Mutating a minibinder against an Acidovorax M15 metallopeptidase

The target is an M15 family metallopeptidase from unclassified Acidovorax.

Target sequence: NPAGGPVAAAPAAPACLLTEPAARALQSAQEELRAQGLSLKVLGCDGFPNALPERSDTAPGTAVDLTLVVVRAQRASAAVRGPLAEGEEVDMGTPFGRLGAPAHTDHPALAPDVQHNRRWLRALLQRHGFRNLPQAWWHYTLHRAS

Starting minibinder sequence: MLADRLRELGYFRLVRDARPGDPEFVERVYEEVVERGRPDLIVVVRSREEREAFERLMREIIRRRR

Predicted structure:
Amino acid sequence: NPAGGPVAAAPAAPACLLTEPAARALQSAQEELRAQGLSLKVLGCDGFPNALPERSDTAPGTAVDLTLVVVRAQRASAAVRGPLAEGEEVDMGTPFGRLGAPAHTDHPALAPDVQHNRRWLRALLQRHGFRNLPQAWWHYTLHRAS
Amino acid sequence: MLADRLRELGYFRLVRDARPGDPEFVERVYEEVVERGRPDLIVVVRSREEREAFERLMREIIRRRR
Repeated sequence: NPAGGPVAAAPAAPACLLTEPAARALQSAQEELRAQGLSLKVLGCDGFPNALPERSDTAPGTAVDLTLVVVRAQRASAAVRGPLAEGEEVDMGTPFGRLGAPAHTDHPALAPDVQHNRRWLRALLQRHGFRNLPQAWWHYTLHRAS
Repeated sequence: MLADRLRELGYFRLVRDARPGDPEFVERVYEEVVERGRPDLIVVVRSREEREAFERLMREIIRRRR
């Protein structure tokens, strides 16, 4: 497509496309989260203009951009911190897609609740085979355990 | 709002029985994502050919409707 519009106007497919192993892993993580009063929210993935570029070794359809949403606040409060309202995103400290040092998952100057929430999400997704990109708290790529 | 609606609003929906090379299926995905505002619909693709077929069909739909 000829250049001339904003970067966000790229003619990429409007739907998120995942490989079957990545989709199974994501569904497995979602099932665990629902028991804890939380849900994943997919913010982007391969093939969308908003997906964070991955390094050259990543197979297509294995990366997703994720955050957490509160489904049942009382149950979610055992897992994540901060203001918890049904239907709202868990506080991750910086907006999805804003690159820079504050978006680094382990940024040293995060508020304690934000630090907890980013680490909680990362631990959950790592149990399900995903690895976090250290420079972007929202970005995960399937690195299969088997 | 029911718990089932929160699952849908849980901000992704996984289509496991996808038919990425079927124009009618791709049209329905377009309707869900673009017309109904559900950009979090996830289509499972099982091969490079399926991914490419879906992308090709989707670009054509977008072109026709624009």

All structures and binding effects described here are computed predictions, not measurements.

The first variant changes the binder from L to Y at position 6 and V to I at position 34. It would seem that the pair leaves predicted affinity about where it was. In the first strand, L6 touches only target V71, while the tyrosine also reaches target R34 and S39. Position 34, in the first helix, rests on target P14 either way. The extra contacts bring no evident benefit, and the starting design remains the template.

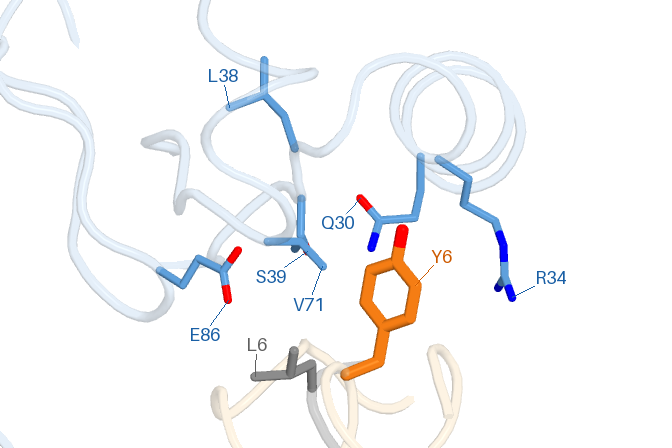
L to Y at position 6 near target R34, S39 and V71, with the old side chain gray, the new one orange and target residues blue. Throughout, dashed lines are the polar contacts of just the one model drawn; the text goes by what most predictions agree on, which may be fewer bonds.

With L to M at position 9 and F to I at position 12, predicted affinity comes out ahead of the template's. L9 has no stable partner, whereas M9 lies against target Q27 and makes a backbone hydrogen bond to target Q30. In the second strand, I12 keeps the phenylalanine's hydrophobic partners, target L26, L40 and V42. Elsewhere, binder R51 gains a salt bridge to target D46, and binder R16 loses one to target E20. Either mutation could be responsible, and both enter the template.

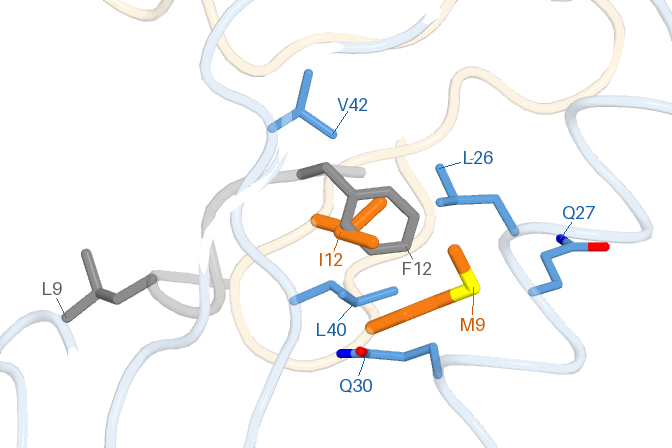
F to I at position 12 and L to M at position 9, with target L26, Q27, Q30, L40 and V42.

Changing I to Y at position 12 and V to A at position 45 leaves the modelled hold on the target looser. Y12 trades target L40 for Q30. In the third strand, A45 still touches target L17 and pairs with the backbone of target L18, but binder R51 loses its salt bridge. A bulky phenol may fit poorly, or alanine may cover too little of L17. Neither is kept.

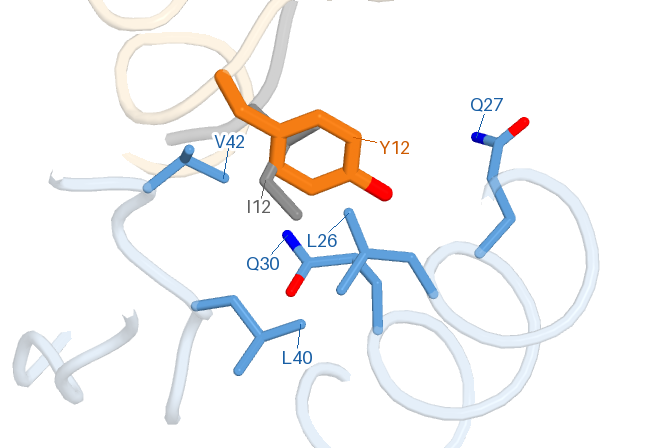
I to Y at position 12, with target L26, Q30, L40 and V42.

It would seem that I to L at position 12, with R to K at position 46, raises predicted affinity. L12 sits against target L26 and Q30, giving up L40 and V42. In the loop after the third strand, K46 only grazes target E20, with which the arginine formed a salt bridge. These thinner contacts do not explain the gain, though they suggest that the bridge is dispensable. This variant becomes the template.

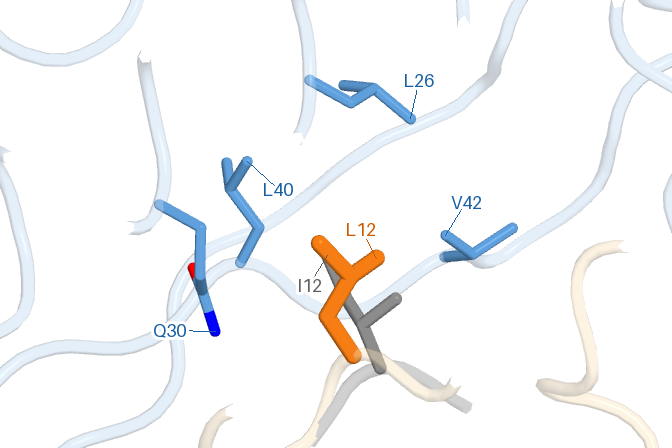
I to L at position 12, with target L26, Q30, L40 and V42.

The variant with Y to I at position 11 and F to E at position 54 comes out far behind the template in predicted affinity. In the template, loop residue Y11 lies across target S39, V69 and V71, and F54, in the second helix, covers target A15 and L17. The variant cannot be placed reliably, so its contacts are unknown. Removing both rings and bringing a charge to a nonpolar patch is a plausible cause. The template stands.

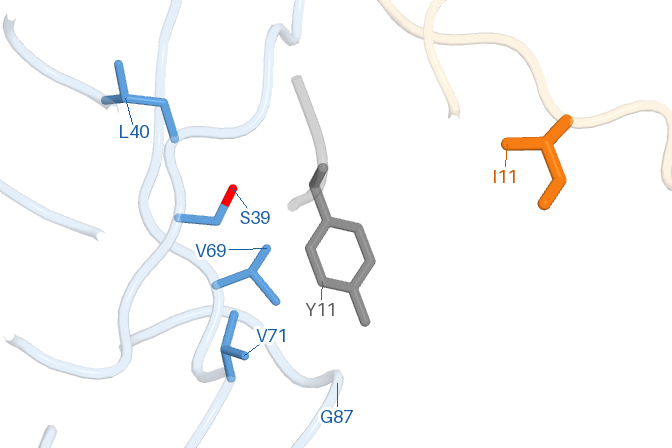
Y to I at position 11, laid onto the earlier design's pose beside target S39, V69 and V71.

Mutating M to E at position 9 and Y to L at position 11 loosens the predicted hold. M9 lies along target Q30 and E31, but the glutamate merely brushes target R34. L11 touches target K41 in place of the tyrosine's partners and loses the backbone hydrogen bond to target S39. An acid may be unwelcome near E31, and leucine may be a poor substitute for the broad ring. Both are dropped.

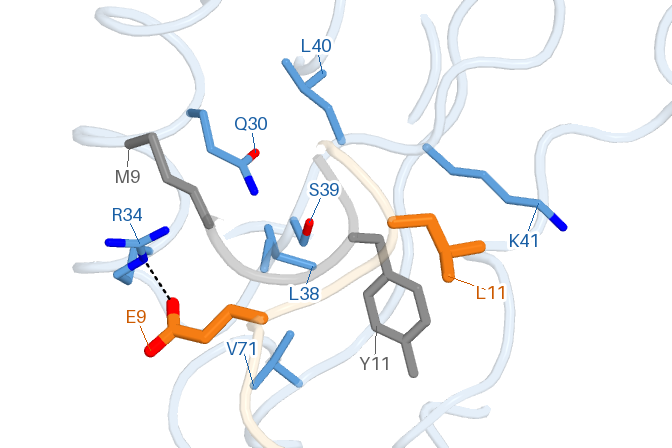
Y to L at position 11 and M to E at position 9, with target Q30, R34, S39, K41 and V71.

L to M at position 41 and V to K at position 45 would seem to leave computed affinity far lower. In the template these positions bracket the strand pairing, bonding backbone to backbone with target C16 and L18 respectively. No trustworthy arrangement emerges for the variant, which is set aside. Valine favors strands and suits the neighboring target L17, so lysine is a reasonable suspect, although the methionine may contribute.

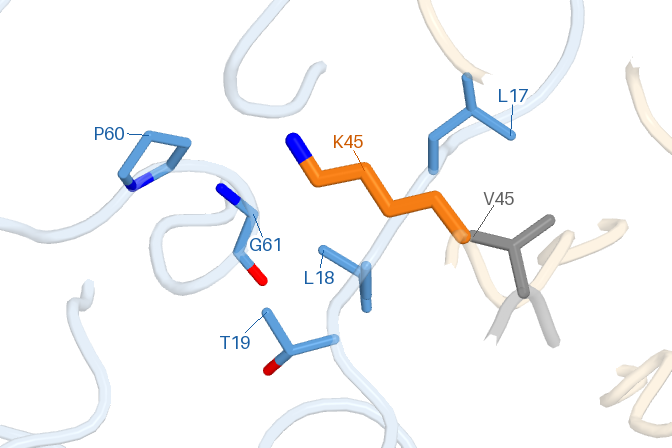
V to K at position 45, with target L17, L18, T19 and P60.

Set against the template, V to A at position 33 with K to N at position 46 comes out behind in predicted affinity. A33 still meets target P14, with less hydrocarbon to offer the ring, and N46 gains a hydrogen bond to the backbone of target E20. Farther away, binder M9 lets go of target Q30. The losses may outweigh the new bond, and the template is unchanged.

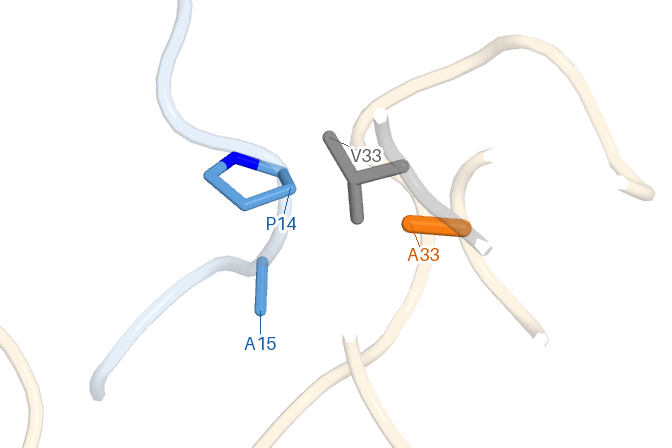
V to A at position 33, with target P14 and A15.

V to S at position 33 and I to M at position 42 leave the modelled grip much looser. S33 adds a hydrogen bond to the backbone of target P14, and M42 keeps the isoleucine's partners, target C16, L18 and V42. Yet binder M9 and Y11 lose their backbone hydrogen bonds to target Q30 and S39. Perhaps the branched side chains at 33 and 42 help seat the whole binder, and both stay in the template.

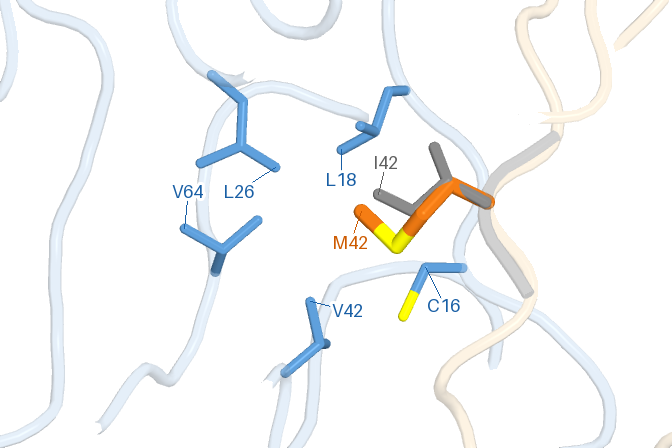
I to M at position 42, with target C16, L18, L26 and V42.

It would seem that L to I at position 6 and E to L at position 55 leave predicted affinity higher. Neither residue at 6 has a lasting target contact here. Position 55, in the second helix, touches target L17 before and after, and replacing a carboxylate with hydrocarbon beside that leucine is the likelier explanation, though it is not tested alone. Binder L12 also picks up target L40, while binder R51 loses its hydrogen bond to the L17 backbone. Both mutations join the template.

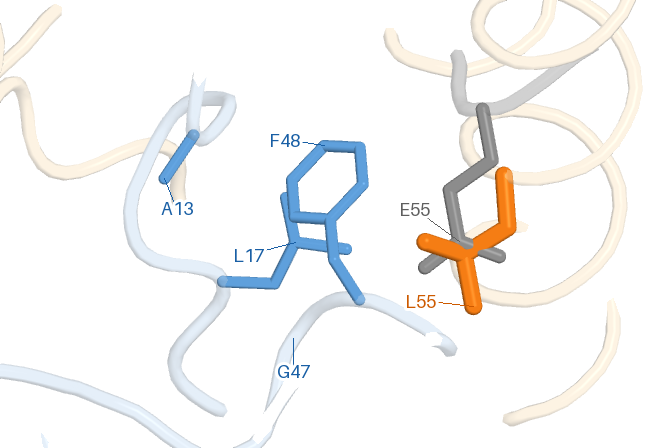
E to L at position 55, with target A13, L17, G47 and F48.

The predicted affinity of the variant with M to K at position 9 and Y to Q at position 11 falls far behind the template's. Both backbone hydrogen bonds survive, and K9 adds a salt bridge to target E31. However, the methionine's packing against target Q27 and Q30 disappears, and Q11 keeps target V69 but misses V71. An exposed ion pair apparently cannot repay the lost packing, so the template is retained.

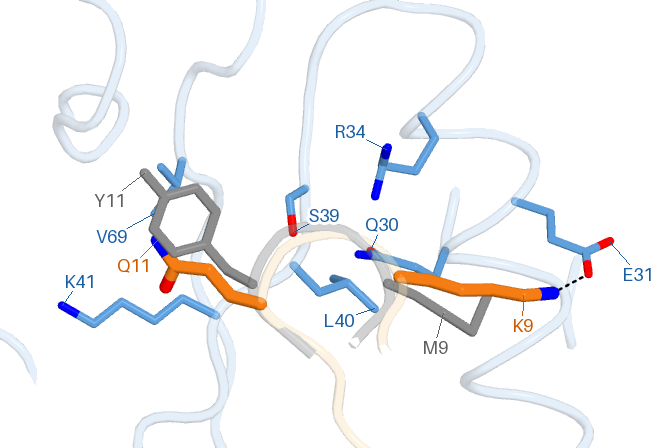
Y to Q at position 11 and M to K at position 9, with target Q30, E31, S39 and V69.

L to I at position 12 and R to K at position 19 leave the computed hold much as it was. I12 keeps target Q30 and L40 but loses L26, while loop position 19 has no settled contact with either side chain. The site seems to accept both isomers, which cautions against crediting leucine alone for the earlier gain. Neither mutation is carried forward.

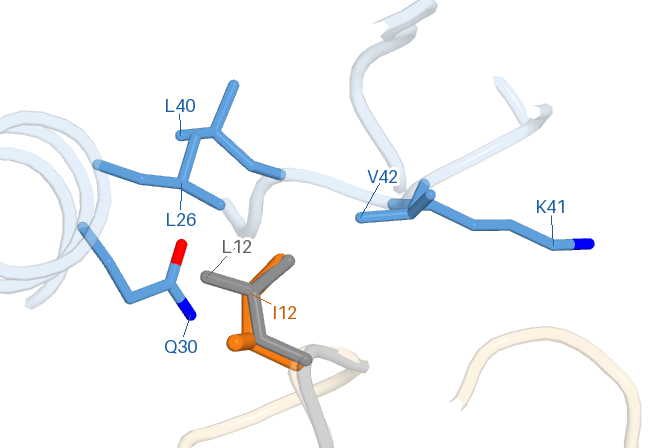
L to I at position 12, with target L26, Q30 and L40.

R to V at position 7, paired with R to K at position 19, would seem to leave predicted affinity about level. Neither position engages the target steadily before or after, which probably explains why even removing a charge from the first strand matters little. The template stays.

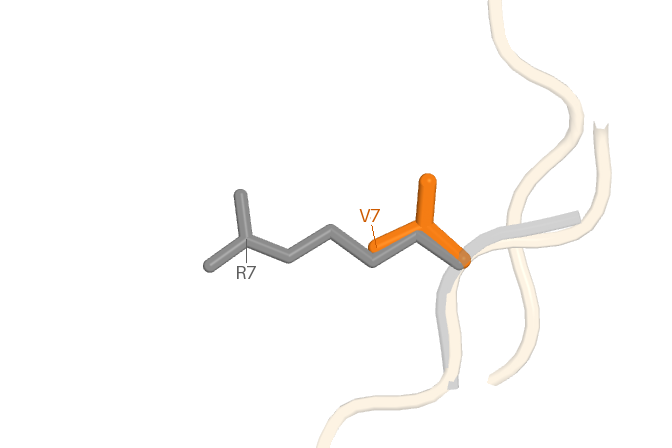
R to V at position 7, with no target residue close enough to draw.

Combining R to V at position 7 with L to I at position 12 comes out roughly even with the template in modelled affinity. V7 again finds no partner, and I12 again loses target L26. Binder R48 now touches target P60, while binder L14 leaves target Q27. Together with the previous two variants, this suggests that all three mutations are close to neutral, and none is adopted.

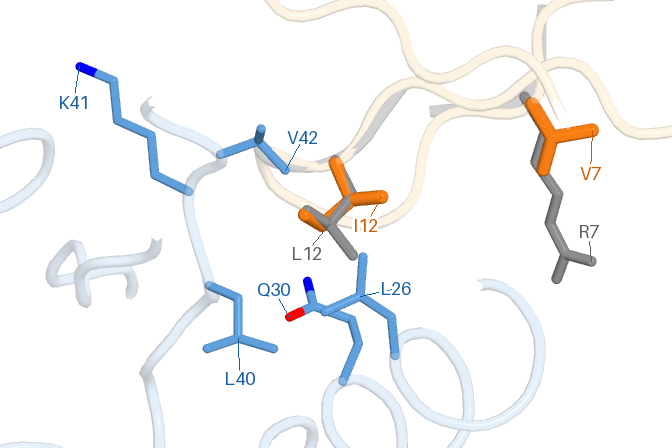
L to I at position 12 and R to V at position 7, with target L26, Q30 and L40.

L to T at position 12 and M to F at position 58 leave the predicted hold far looser. T12 touches only target V42, abandoning L26, Q30 and L40, and nearby binder Y11 and L14 lose target V71 and Q27. F58, in the second helix, rests on target P14 as the methionine does. The contacts point to threonine being too small and polar, although the phenylalanine could share the blame. Both are discarded.

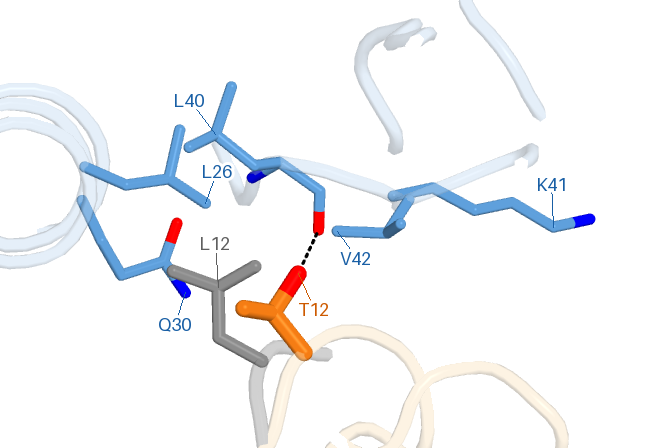
L to T at position 12, with target L26, Q30, L40 and V42.

It would seem that L to K at position 41 and R to H at position 51 lower computed affinity sharply. K41 keeps the backbone pairing with target C16. R51 bonds to the backbone of target D46 and leans on target P60, whereas H51 bonds to D46 and lies against target L17. The binder shifts, and its M9 and Y11 lose their backbone hydrogen bonds. That displacement may be the cost, but which mutation drives it is unclear. The template is kept.

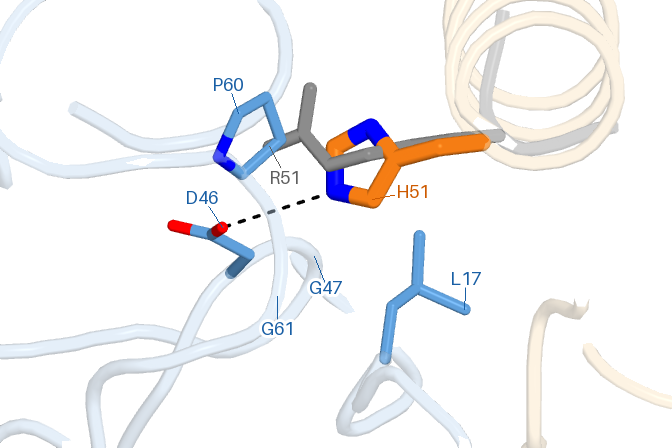
R to H at position 51, with target L17, D46 and P60.

With G to Y at position 10 and I to L at position 42, predicted affinity comes out far behind the template's. The loop glycine only skims target Q30 and S39, while the tyrosine reaches target K41 and V69. L42 exchanges target V42 for L26. Again the binder moves, breaking the backbone hydrogen bonds of its M9 and Y11. The turn may need glycine's flexibility, or the strand may need isoleucine's shape, and neither mutation is retained.

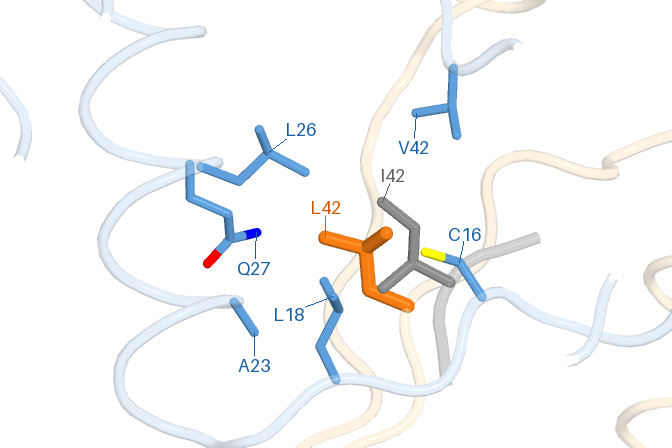
I to L at position 42, with target C16, L18, L26 and V42.

R to Q at position 51 and F to I at position 54 leave the expected hold about as it was. Q51 gives up target D46 and P60 for glancing contact with L17 and G61, and I54 still covers target L17. Binder R16 gains a salt bridge to target E20 and a hydrogen bond to target Q27, which may compensate. A ring at 54 thus seems unnecessary, but the template does not change.

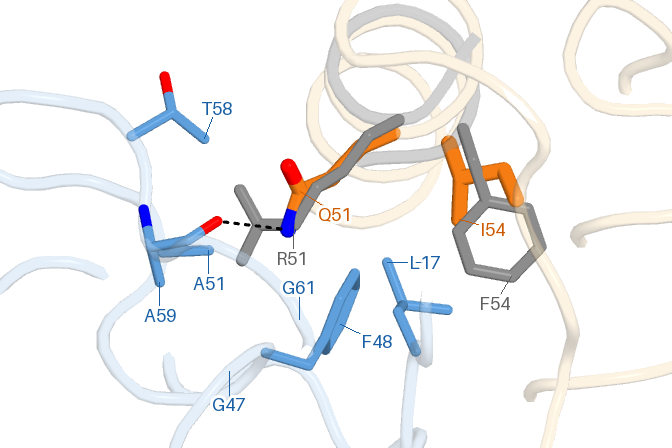
R to Q at position 51 and F to I at position 54, with target L17, F48 and G61.

The best design overall is the template established by L to I at position 6 and E to L at position 55, which also carries M9, L12 and K46. It is predicted to bind far better than the start, and its interface is modelled with confidence.

Final sequence: MLADRIREMGYLRLVRDARPGDPEFVERVYEEVVERGRPDLIVVVKSREEREAFLRLMREIIRRRR

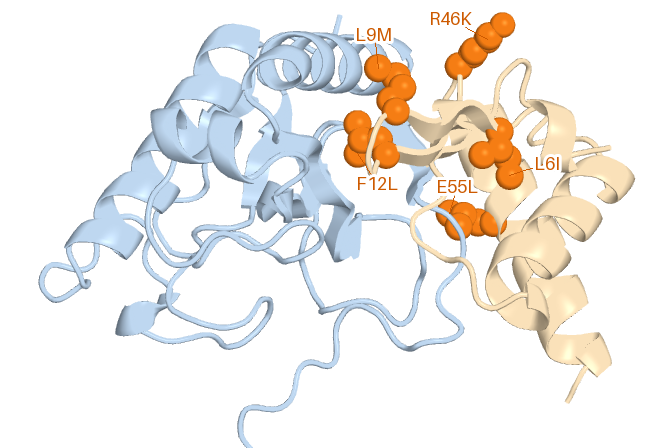
The whole final complex, with the target pale blue, the binder pale orange and side chains that differ from the start as orange spheres.

The predictions favor a binder whose residues 41, 43 and 45 pair their backbones with target C16 and L18, with leucine at 41 and β-branched hydrophobic residues from 42 to 45. Around that strand they favor nonpolar cover: binder F54 or I54 and L55 over target L17, and binder V33 and M58 over target P14. At the second patch, they favor binder M9 along target Q27 and Q30, glycine at 10, Y11 across target S39, V69 and V71, and leucine or isoleucine at 12 beside target Q30 and L40.

Binder positions 7 and 19 look tolerant, and a salt bridge from 46 appears optional. Because the mutations come in pairs, individual preferences remain inferences, but the predictions disfavor variants that put charge at 9, 41, 45 or 54, replace Y11 or I42, shrink V33, or bring a hydroxyl to 12. New polar contacts repeatedly fail to rescue variants that lose the packing or backbone hydrogen bonds of binder residues 9 and 11.